The site on this DUF1285 domain-containing protein from Caulobacteraceae posed a problem of mixed chemistry. Its helices, strands and loops set hydrophobic and aromatic side chains among lysines, arginines and backbone polar groups, and a binder had to cover the nonpolar surface without leaving buried polar atoms unpaired. No binder here was made or assayed; the structures and the effects on binding are all predictions.

The target sequence was: MTDQTSNGGLSAVAKAANQAAIQAPGRGLPPVHLWNPEHCGDIDIVIRRDGVWMHEGSPIGRKELVRLFSTVLRKDPDGYHLVTPVEKLKIAVEDL

The starting binder, a 112-residue nanobody, was: EVQLVESGGGLVQAGGSLRLSCVASGITFFYLNTAWYRQPPGNERDWVATIDSGDPDYADSVKGRFTVSRDNAKNTLYLQMNSLEPEDTATYYCWDNVNGIWGQGTLVTVSS

Computed backbone of the complex, before any changes:
């Protein structure tokens, strides 16, 4: 992890989320509640109580990335995830 | 405990205006991934507008007439509807995509 592209995890998730947003059926928001992907994992993203998204301990400063990730955010009984047709990645969200 | 409550609907004459509210409780980040939908009588729910962390998006049929806004301190979304037409008659719903929940809806009737 030696350059500005070393956030490869965010790049891969952003690509998947962008594809999911483009493929949203009908009009409106991506149908994240219809997706049940087989691949499950975790990503070191924390949404702080003040609404700031953190990745590996640093703020995600790019508003367009935060906006994109917000479109695929889903709350399941076991917590919050970023969900696309191909994968579901658990994240952390600080309590109110 | 998670709840969305719409209000502000009613009967209005064509050309009039209404402002709808959607108050959320028990929802973190209500403003990040929400939308307004409407269901005309006997029809399916149609998308009206999306509110996220960026600029709002609108359906073509309401652009220039409807404006969304939010008050994060009150955990409330608004839909300002101007230049109303009879075709805008519908039950209007607030949708939280993160939690997958609808409000109960508020009826808007536009008479000629």
């Amino acid at each position: 992890m030696t350059d500005q592209t070393s956030n490869g995890g965010l790049s891969a998730v952003a690509k998947a989320a962008n594809q999911a947003a483009i493929q949203a059926p009908g009009r409106g928001l991506p149908p994240v509640h219809l997706w049940n992907p087989e691949h499950c994992g975790d990503i070191d993203i924390v949404i702080r109580r003040d609404g700031v998204w953190m990745h590996e301990g640093s703020p995600i400063g790019r508003k367009e990335l935060v906006r994109l990730f917000s479109t695929v955010l889903r709350k399941d009984p076991d917590g919050y995830h970023l969900v696309t047709p191909v994968e579901k990645l658990k994240i952390a969200v600080e309590d109110l | 405990e998670v709840q969305l409550v719409e209000s502000g609907g009613g009967l209005v004459q064509a050309g009039g205006s209404l402002r709808l509210s959607c108050v959320a409780s028990g929802i973190t980040f209500f403003y990040l991934n929400t939308a307004w939908y409407r269901q005309p009588p006997g029809n399916e729910r149609d998308w009206v507008a999306t509110i996220d962390s960026g600029d709002p998006d609108y359906a073509d049929s309401v652009k220039g007439r409807f404006t969304v806004s939010r008050d994060n301190a009150k955990n409330t979304l608004y839909l300002q509807m101007n230049s109303l037409e009879p075709e805008d008659t519908a039950t209007y719903y607030c949708w939280d995509n993160v939690n997958g929940i609808w409000g109960q809806g508020t009826l808007v009737t536009v008479s000629s």

Numbering runs sequentially along each chain and follows no antibody scheme. Every replacement was made in the binder, and each round was compared with the parent sequence, meaning the best design up to that point.

The model suggested that the first round, T34->F, A35->L and G100->Y, left affinity lower than before. Binder G100 in CDR3 had hydrogen-bonded through its backbone to target H33, whereas tyrosine only lay against that ring. The pose shifted, and binder N97 lost its own bond to the same histidine. The new leucine kept alanine's contact with target L29, and the phenylalanine found no steady partner. Added bulk may have displaced the loop.

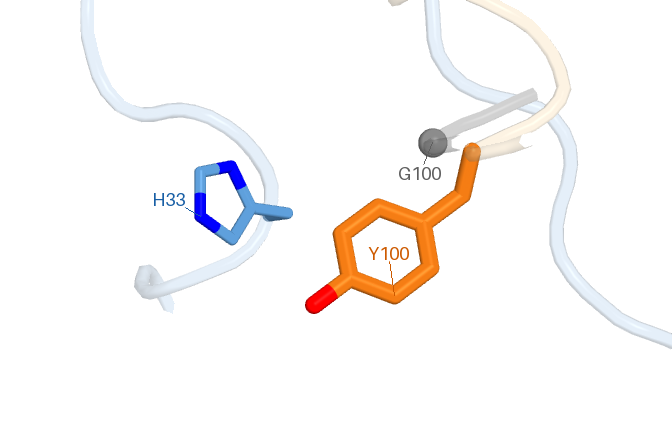
G100->Y near target H33, with the old side chain in gray, the new one in orange and target residues in blue. Here and below, any dashes link polar atoms that lie close in one sampled model; only those that persist from model to model count as bonds in the text.

Applied to this binder, F29->E, N33->Y and D57->E were predicted to be detrimental, and the complex could not be placed reliably. In CDR1, F29 had covered target I47, G51 and V93, while N33 had bonded to the backbone of target S70 and T71. Losing that compact amide was a plausible cause, though not an isolated one.

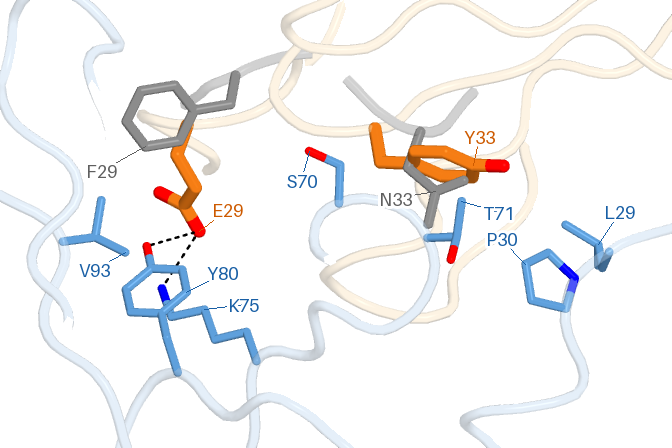
N33->Y and F29->E with target L29, S70, T71 and V93.

The predicted outcome for D57->Y with N97->F was a large loss, with no dependable pose. Binder D57 had only grazed target R67, but N97 had rested on target L29 and bonded to the P30 backbone and to H33. Phenylalanine has no side-chain donor or acceptor, and may also have been too large.

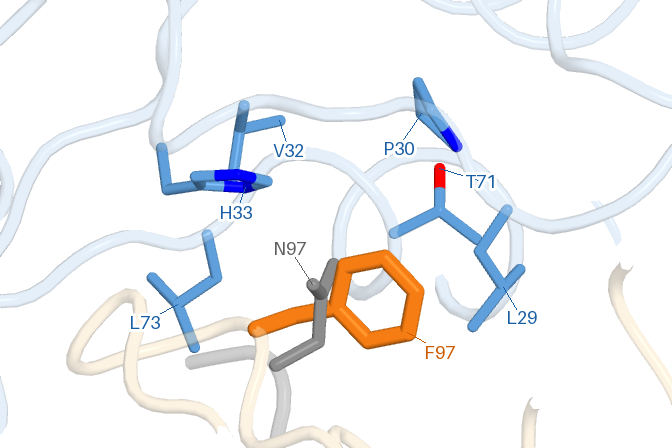
N97->F with target L29, P30, V32 and H33.

Honestly, the N33->S, V98->Y and N99->T mutant looked like a long step backward in the model, and its binding mode was unresolved. Binder N99 had been peripheral, but V98 had fitted against target L73, R74 and Y80 while pairing backbones with K75. Tyrosine could have crowded that pairing, and serine may have been too short to replace asparagine's bonds.

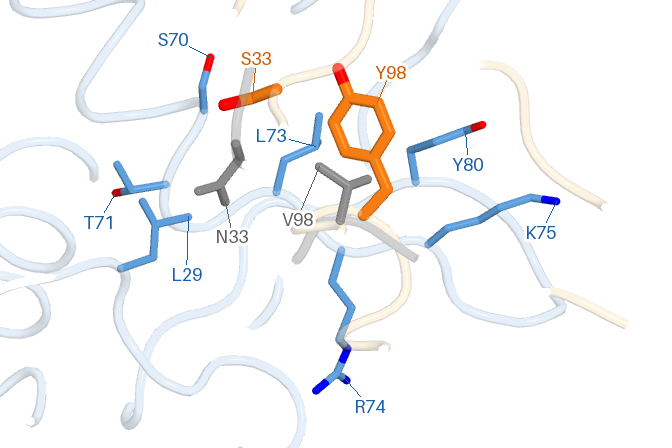
V98->Y and N33->S with target S70, T71, L73, K75 and Y80.

In the calculations, T28->E with D52->F was predicted to leave binding about unchanged, so the parent sequence stayed. The glutamate reached target L96. In CDR2, position 52 traded a salt bridge with target R67 for ring contacts with L29, R67 and T71, while binder D55 took over the salt bridge. The exchanges may simply have cancelled.

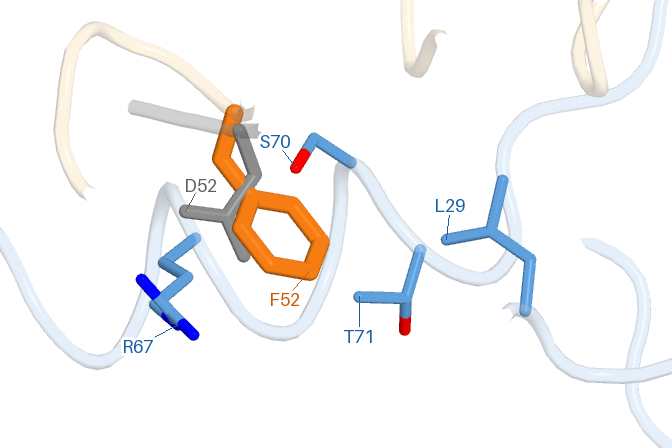
D52->F with target L29, R67, S70 and T71.

The model put affinity lower after L32->D and T50->I. Isoleucine met target L29, as threonine had, and the aspartate only brushed target R67 and S70. The pose moved, separating binder F29 from target V93 and binder N33 from target L29. A charge without a firm partner may have been costly.

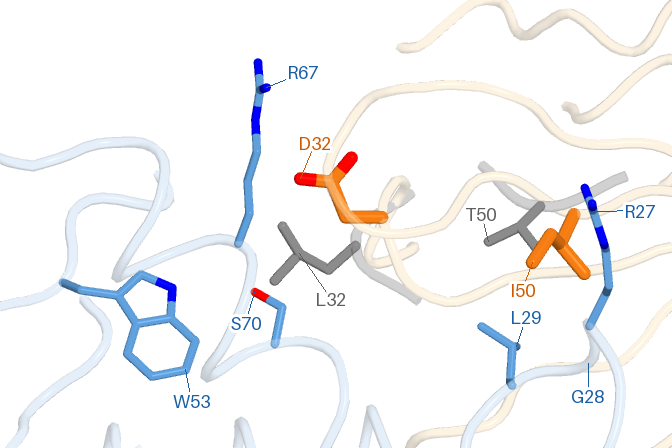
L32->D and T50->I with target L29, W53, R67 and S70.

The combination T34->Y, S53->M and N99->H was predicted to be beneficial, and became the parent sequence. Binder S53 had hardly reached target R67, whereas methionine lay across target W53, V66 and S70, a good setting for a flexible nonpolar chain. The histidine settled against target K75 and Y80 and hydrogen-bonded to the latter. Position 34 remained marginal, so the other two were likelier contributors.

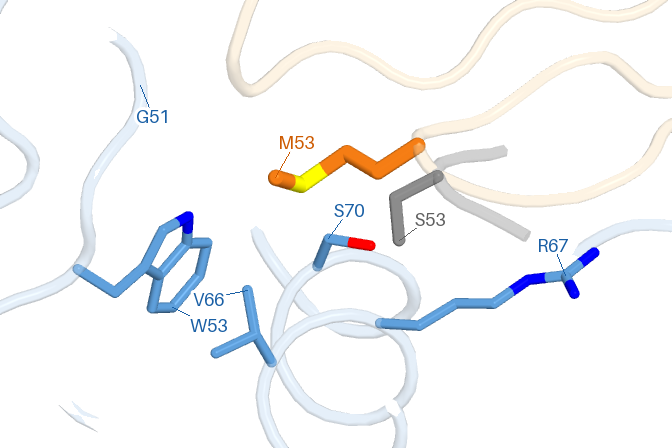
S53->M with target W53, V66, R67 and S70.

For F30->Y, Y31->Q, A35->P and D55->G, the computed outcome was a large loss. The new tyrosine picked up target I47 and V93, and proline met target L29, but position 31 let go of target I47 and position 55 lost its backbone bond to target R67. The pose shifted, and binder N33 and M53 lost contacts with target S70. Proline within a strand could have disturbed the scaffold.

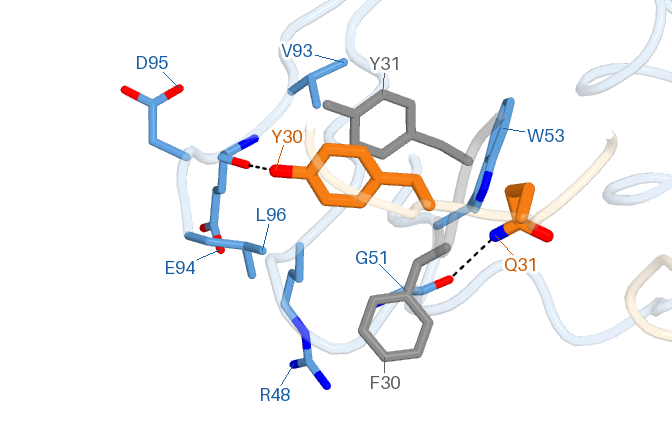
Y31->Q and F30->Y with target R48, G51, V93 and L96.

The F29->N, Y34->T, D52->A and M53->G mutant looked like a step backward in the prediction. Trimming CDR2 removed the salt bridge to target R67 and methionine's cover of target W53 and V66. New hydrogen bonds, from the asparagine to target Y80 and the glycine backbone to target S70, apparently did not compensate.

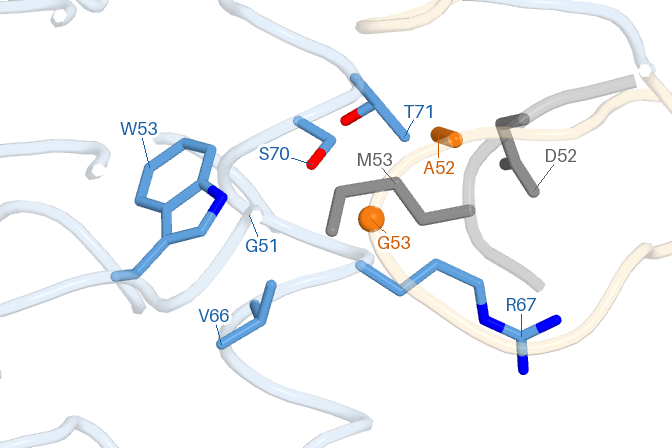
M53->G and D52->A with target W53, V66, R67 and S70.

Together, W95->Q, N97->Y and G100->N were predicted to weaken binding sharply, leaving no credible pose. All three original residues had engaged target H33, the tryptophan by nonpolar contact and the others through backbone hydrogen bonds. Disturbing them at once probably undid the grip of CDR3.

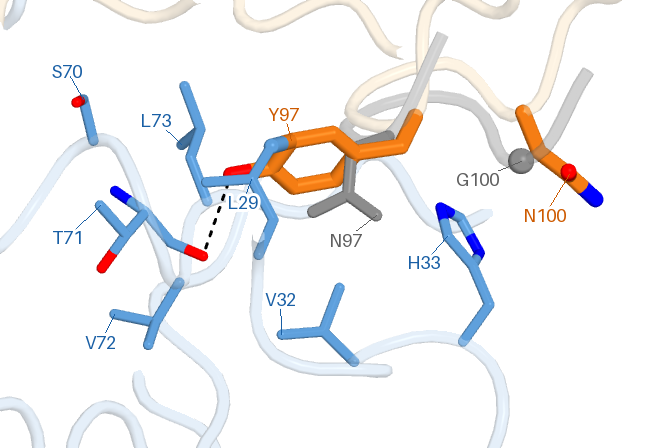
N97->Y and G100->N with target L29, V32, H33 and T71.

The model suggested that D52->Y and D55->W left affinity higher than before, and both were carried forward. Tyrosine gave up the salt bridge to target R67 but hydrogen-bonded to target W53 and covered V66 and S70. Tryptophan exchanged a backbone bond to target R67 for contact with K63 and R67, whose long chains and cationic ends suit an aromatic face. Even this basic helix seemed to favor rings over acids.

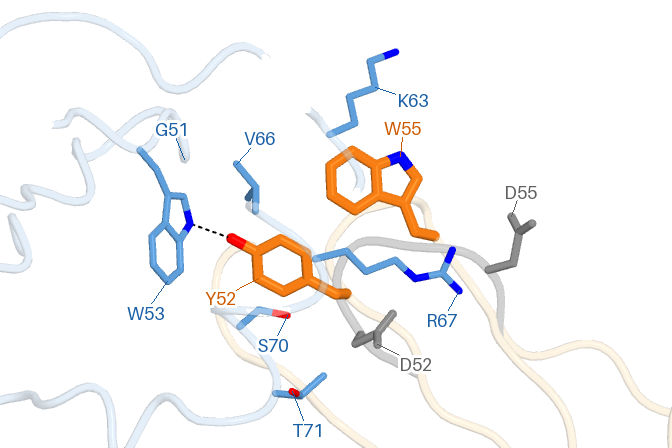
D52->Y and D55->W with target W53, K63, V66, R67 and S70.

Applied to the new parent sequence, W55->D with N97->H was predicted to be detrimental. Aspartate regained the backbone bond to target R67 but abandoned K63, and binder F30 came away from target R49, D50 and G51. Histidine kept asparagine's bonds and added contacts with target P30 and V32, which made the missing tryptophan the likelier cause.

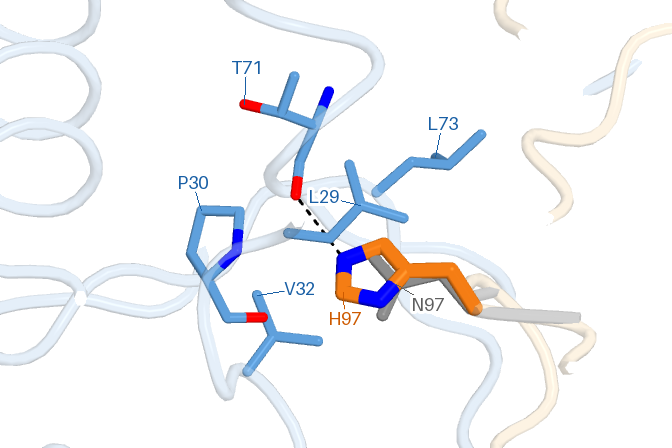
N97->H with target L29, P30, V32 and T71.

The computed result for F29->N, Y52->A, M53->G and W55->D was a large loss. The asparagine touched target V93, but CDR2 surrendered its bond to target W53 and its cover of K63 and V66. Binder M53 had already lost steady contact in the parent sequence, so removal of the two rings probably mattered more.

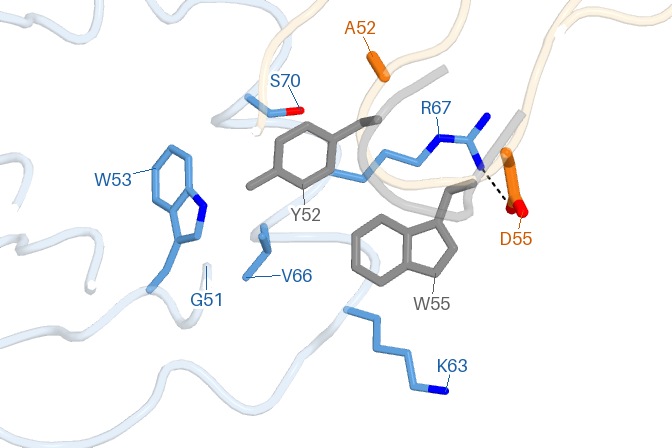
Y52->A and W55->D with target W53, K63, V66 and R67.

As modelled, the F30->W and N33->R mutant looked much worse. Tryptophan kept target G51 and reached L96 but left R49 and D50. Arginine still bonded to target S70, yet its backbone partner changed from S70 to R67, and binder N97 lost its bond to the target T71 backbone. The long chain may have disrupted a network sized for asparagine.

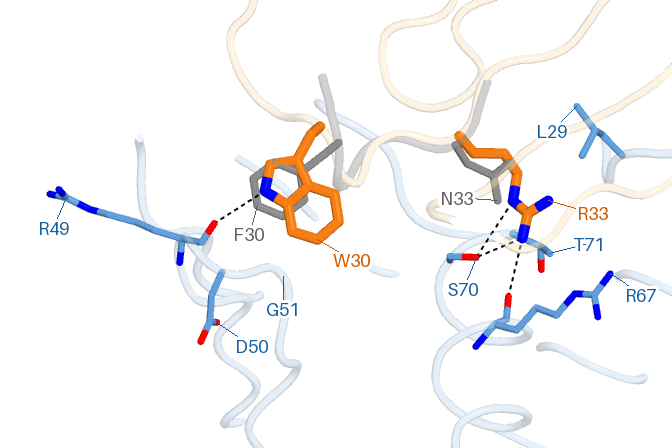
N33->R and F30->W with target R49, G51, R67, S70 and T71.

The set T50->G, Y52->Q, H99->S and G100->E was predicted to weaken binding greatly, and no trustworthy pose emerged. The original residues had held target L29, W53, K75 and H33, respectively. With so much of the interface changed, no single replacement could be blamed.

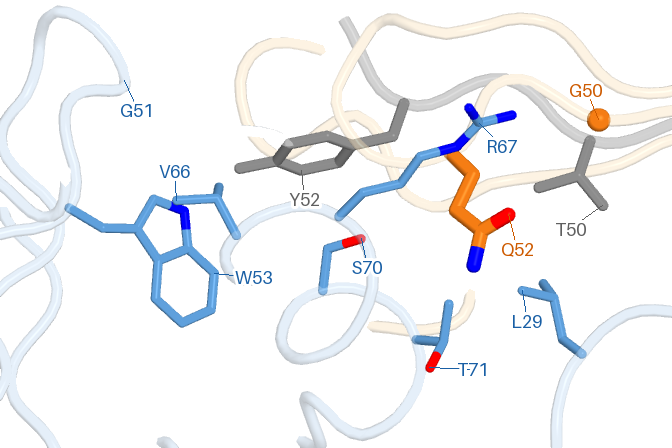
Y52->Q and T50->G, overlaid on the earlier design's pose, with target L29, W53, V66 and S70.

The model gave higher affinity for F29->D, Y31->R, D57->T and N97->H, and this became the parent sequence. Binder Y31 had touched target I47 and V93 and bonded to D95. Arginine instead bonded to the backbone of target R48 and E94 and lay along R49, G51 and L96, a natural role for a long chain with several donors. The aspartate met target L96 where phenylalanine had been idle, and position 57 stayed marginal. Histidine retained the bonds to target H33 and T71 and added contact with V32. Credit could not be divided among the four.

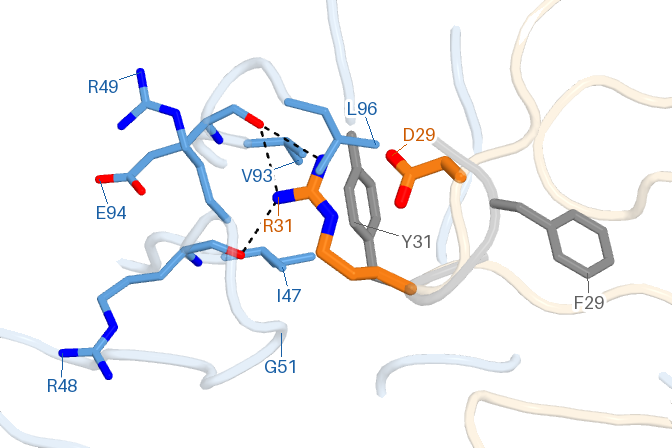
Y31->R and F29->D with target R48, R49, G51, E94 and L96.

Applied together, L32->A, Y52->F, T57->P and H97->Y were predicted to be strongly detrimental, with the pose left uncertain. Binder positions 32 and 57 had made little contact, although proline could have strained the backbone. Phenylalanine lacked the hydroxyl for bonding to target W53, and once again a six-membered ring at binder position 97 accompanied an unresolved complex.

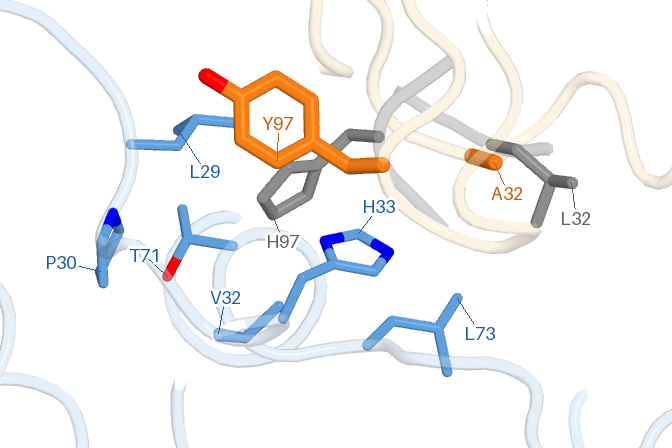
H97->Y and L32->A with target L29, V32, H33 and T71.

The best design came from round sixteen and included the replacements from rounds seven and eleven. It was predicted to bind far better than the start, with a confidently modelled interface.

Its sequence was: EVQLVESGGGLVQAGGSLRLSCVASGITDFRLNYAWYRQPPGNERDWVATIYMGWPTYADSVKGRFTVSRDNAKNTLYLQMNSLEPEDTATYYCWDHVHGIWGQGTLVTVSS

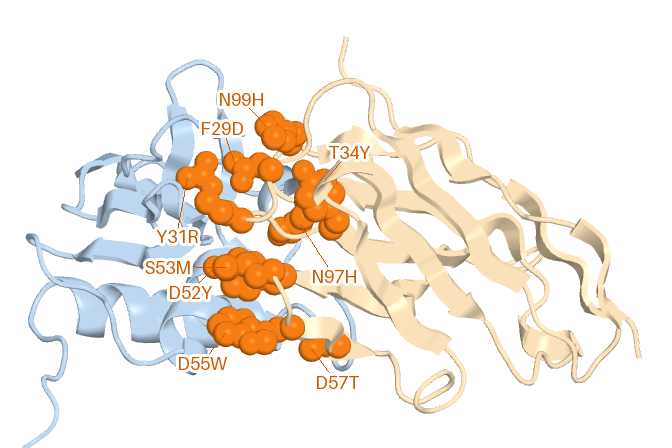
The whole final complex, with the target in pale blue, the binder in pale orange and side chains that differ from the start as orange spheres.

Because replacements always came in groups, the preferences at individual positions remain inferences. The predictions favored a CDR3 held close by backbone hydrogen bonds, with binder H97 and G100 bonding to target H33 and V98 pairing with target K75, flanked by binder W95 and H99. Position 97 suited a modest polar side chain, asparagine or histidine, and position 33 suited asparagine, which bonded to target S70. In CDR2 they favored a hydroxyl-bearing ring at 52 for target W53 and V66, and tryptophan at 55 against target K63. In CDR1 they favored arginine at 31, reaching the backbone of target R48 and E94. They argued against phenylalanine or tyrosine at binder position 97, replacing N33 or G100, introducing proline at 35 or 57, and stripping CDR2 back to small side chains.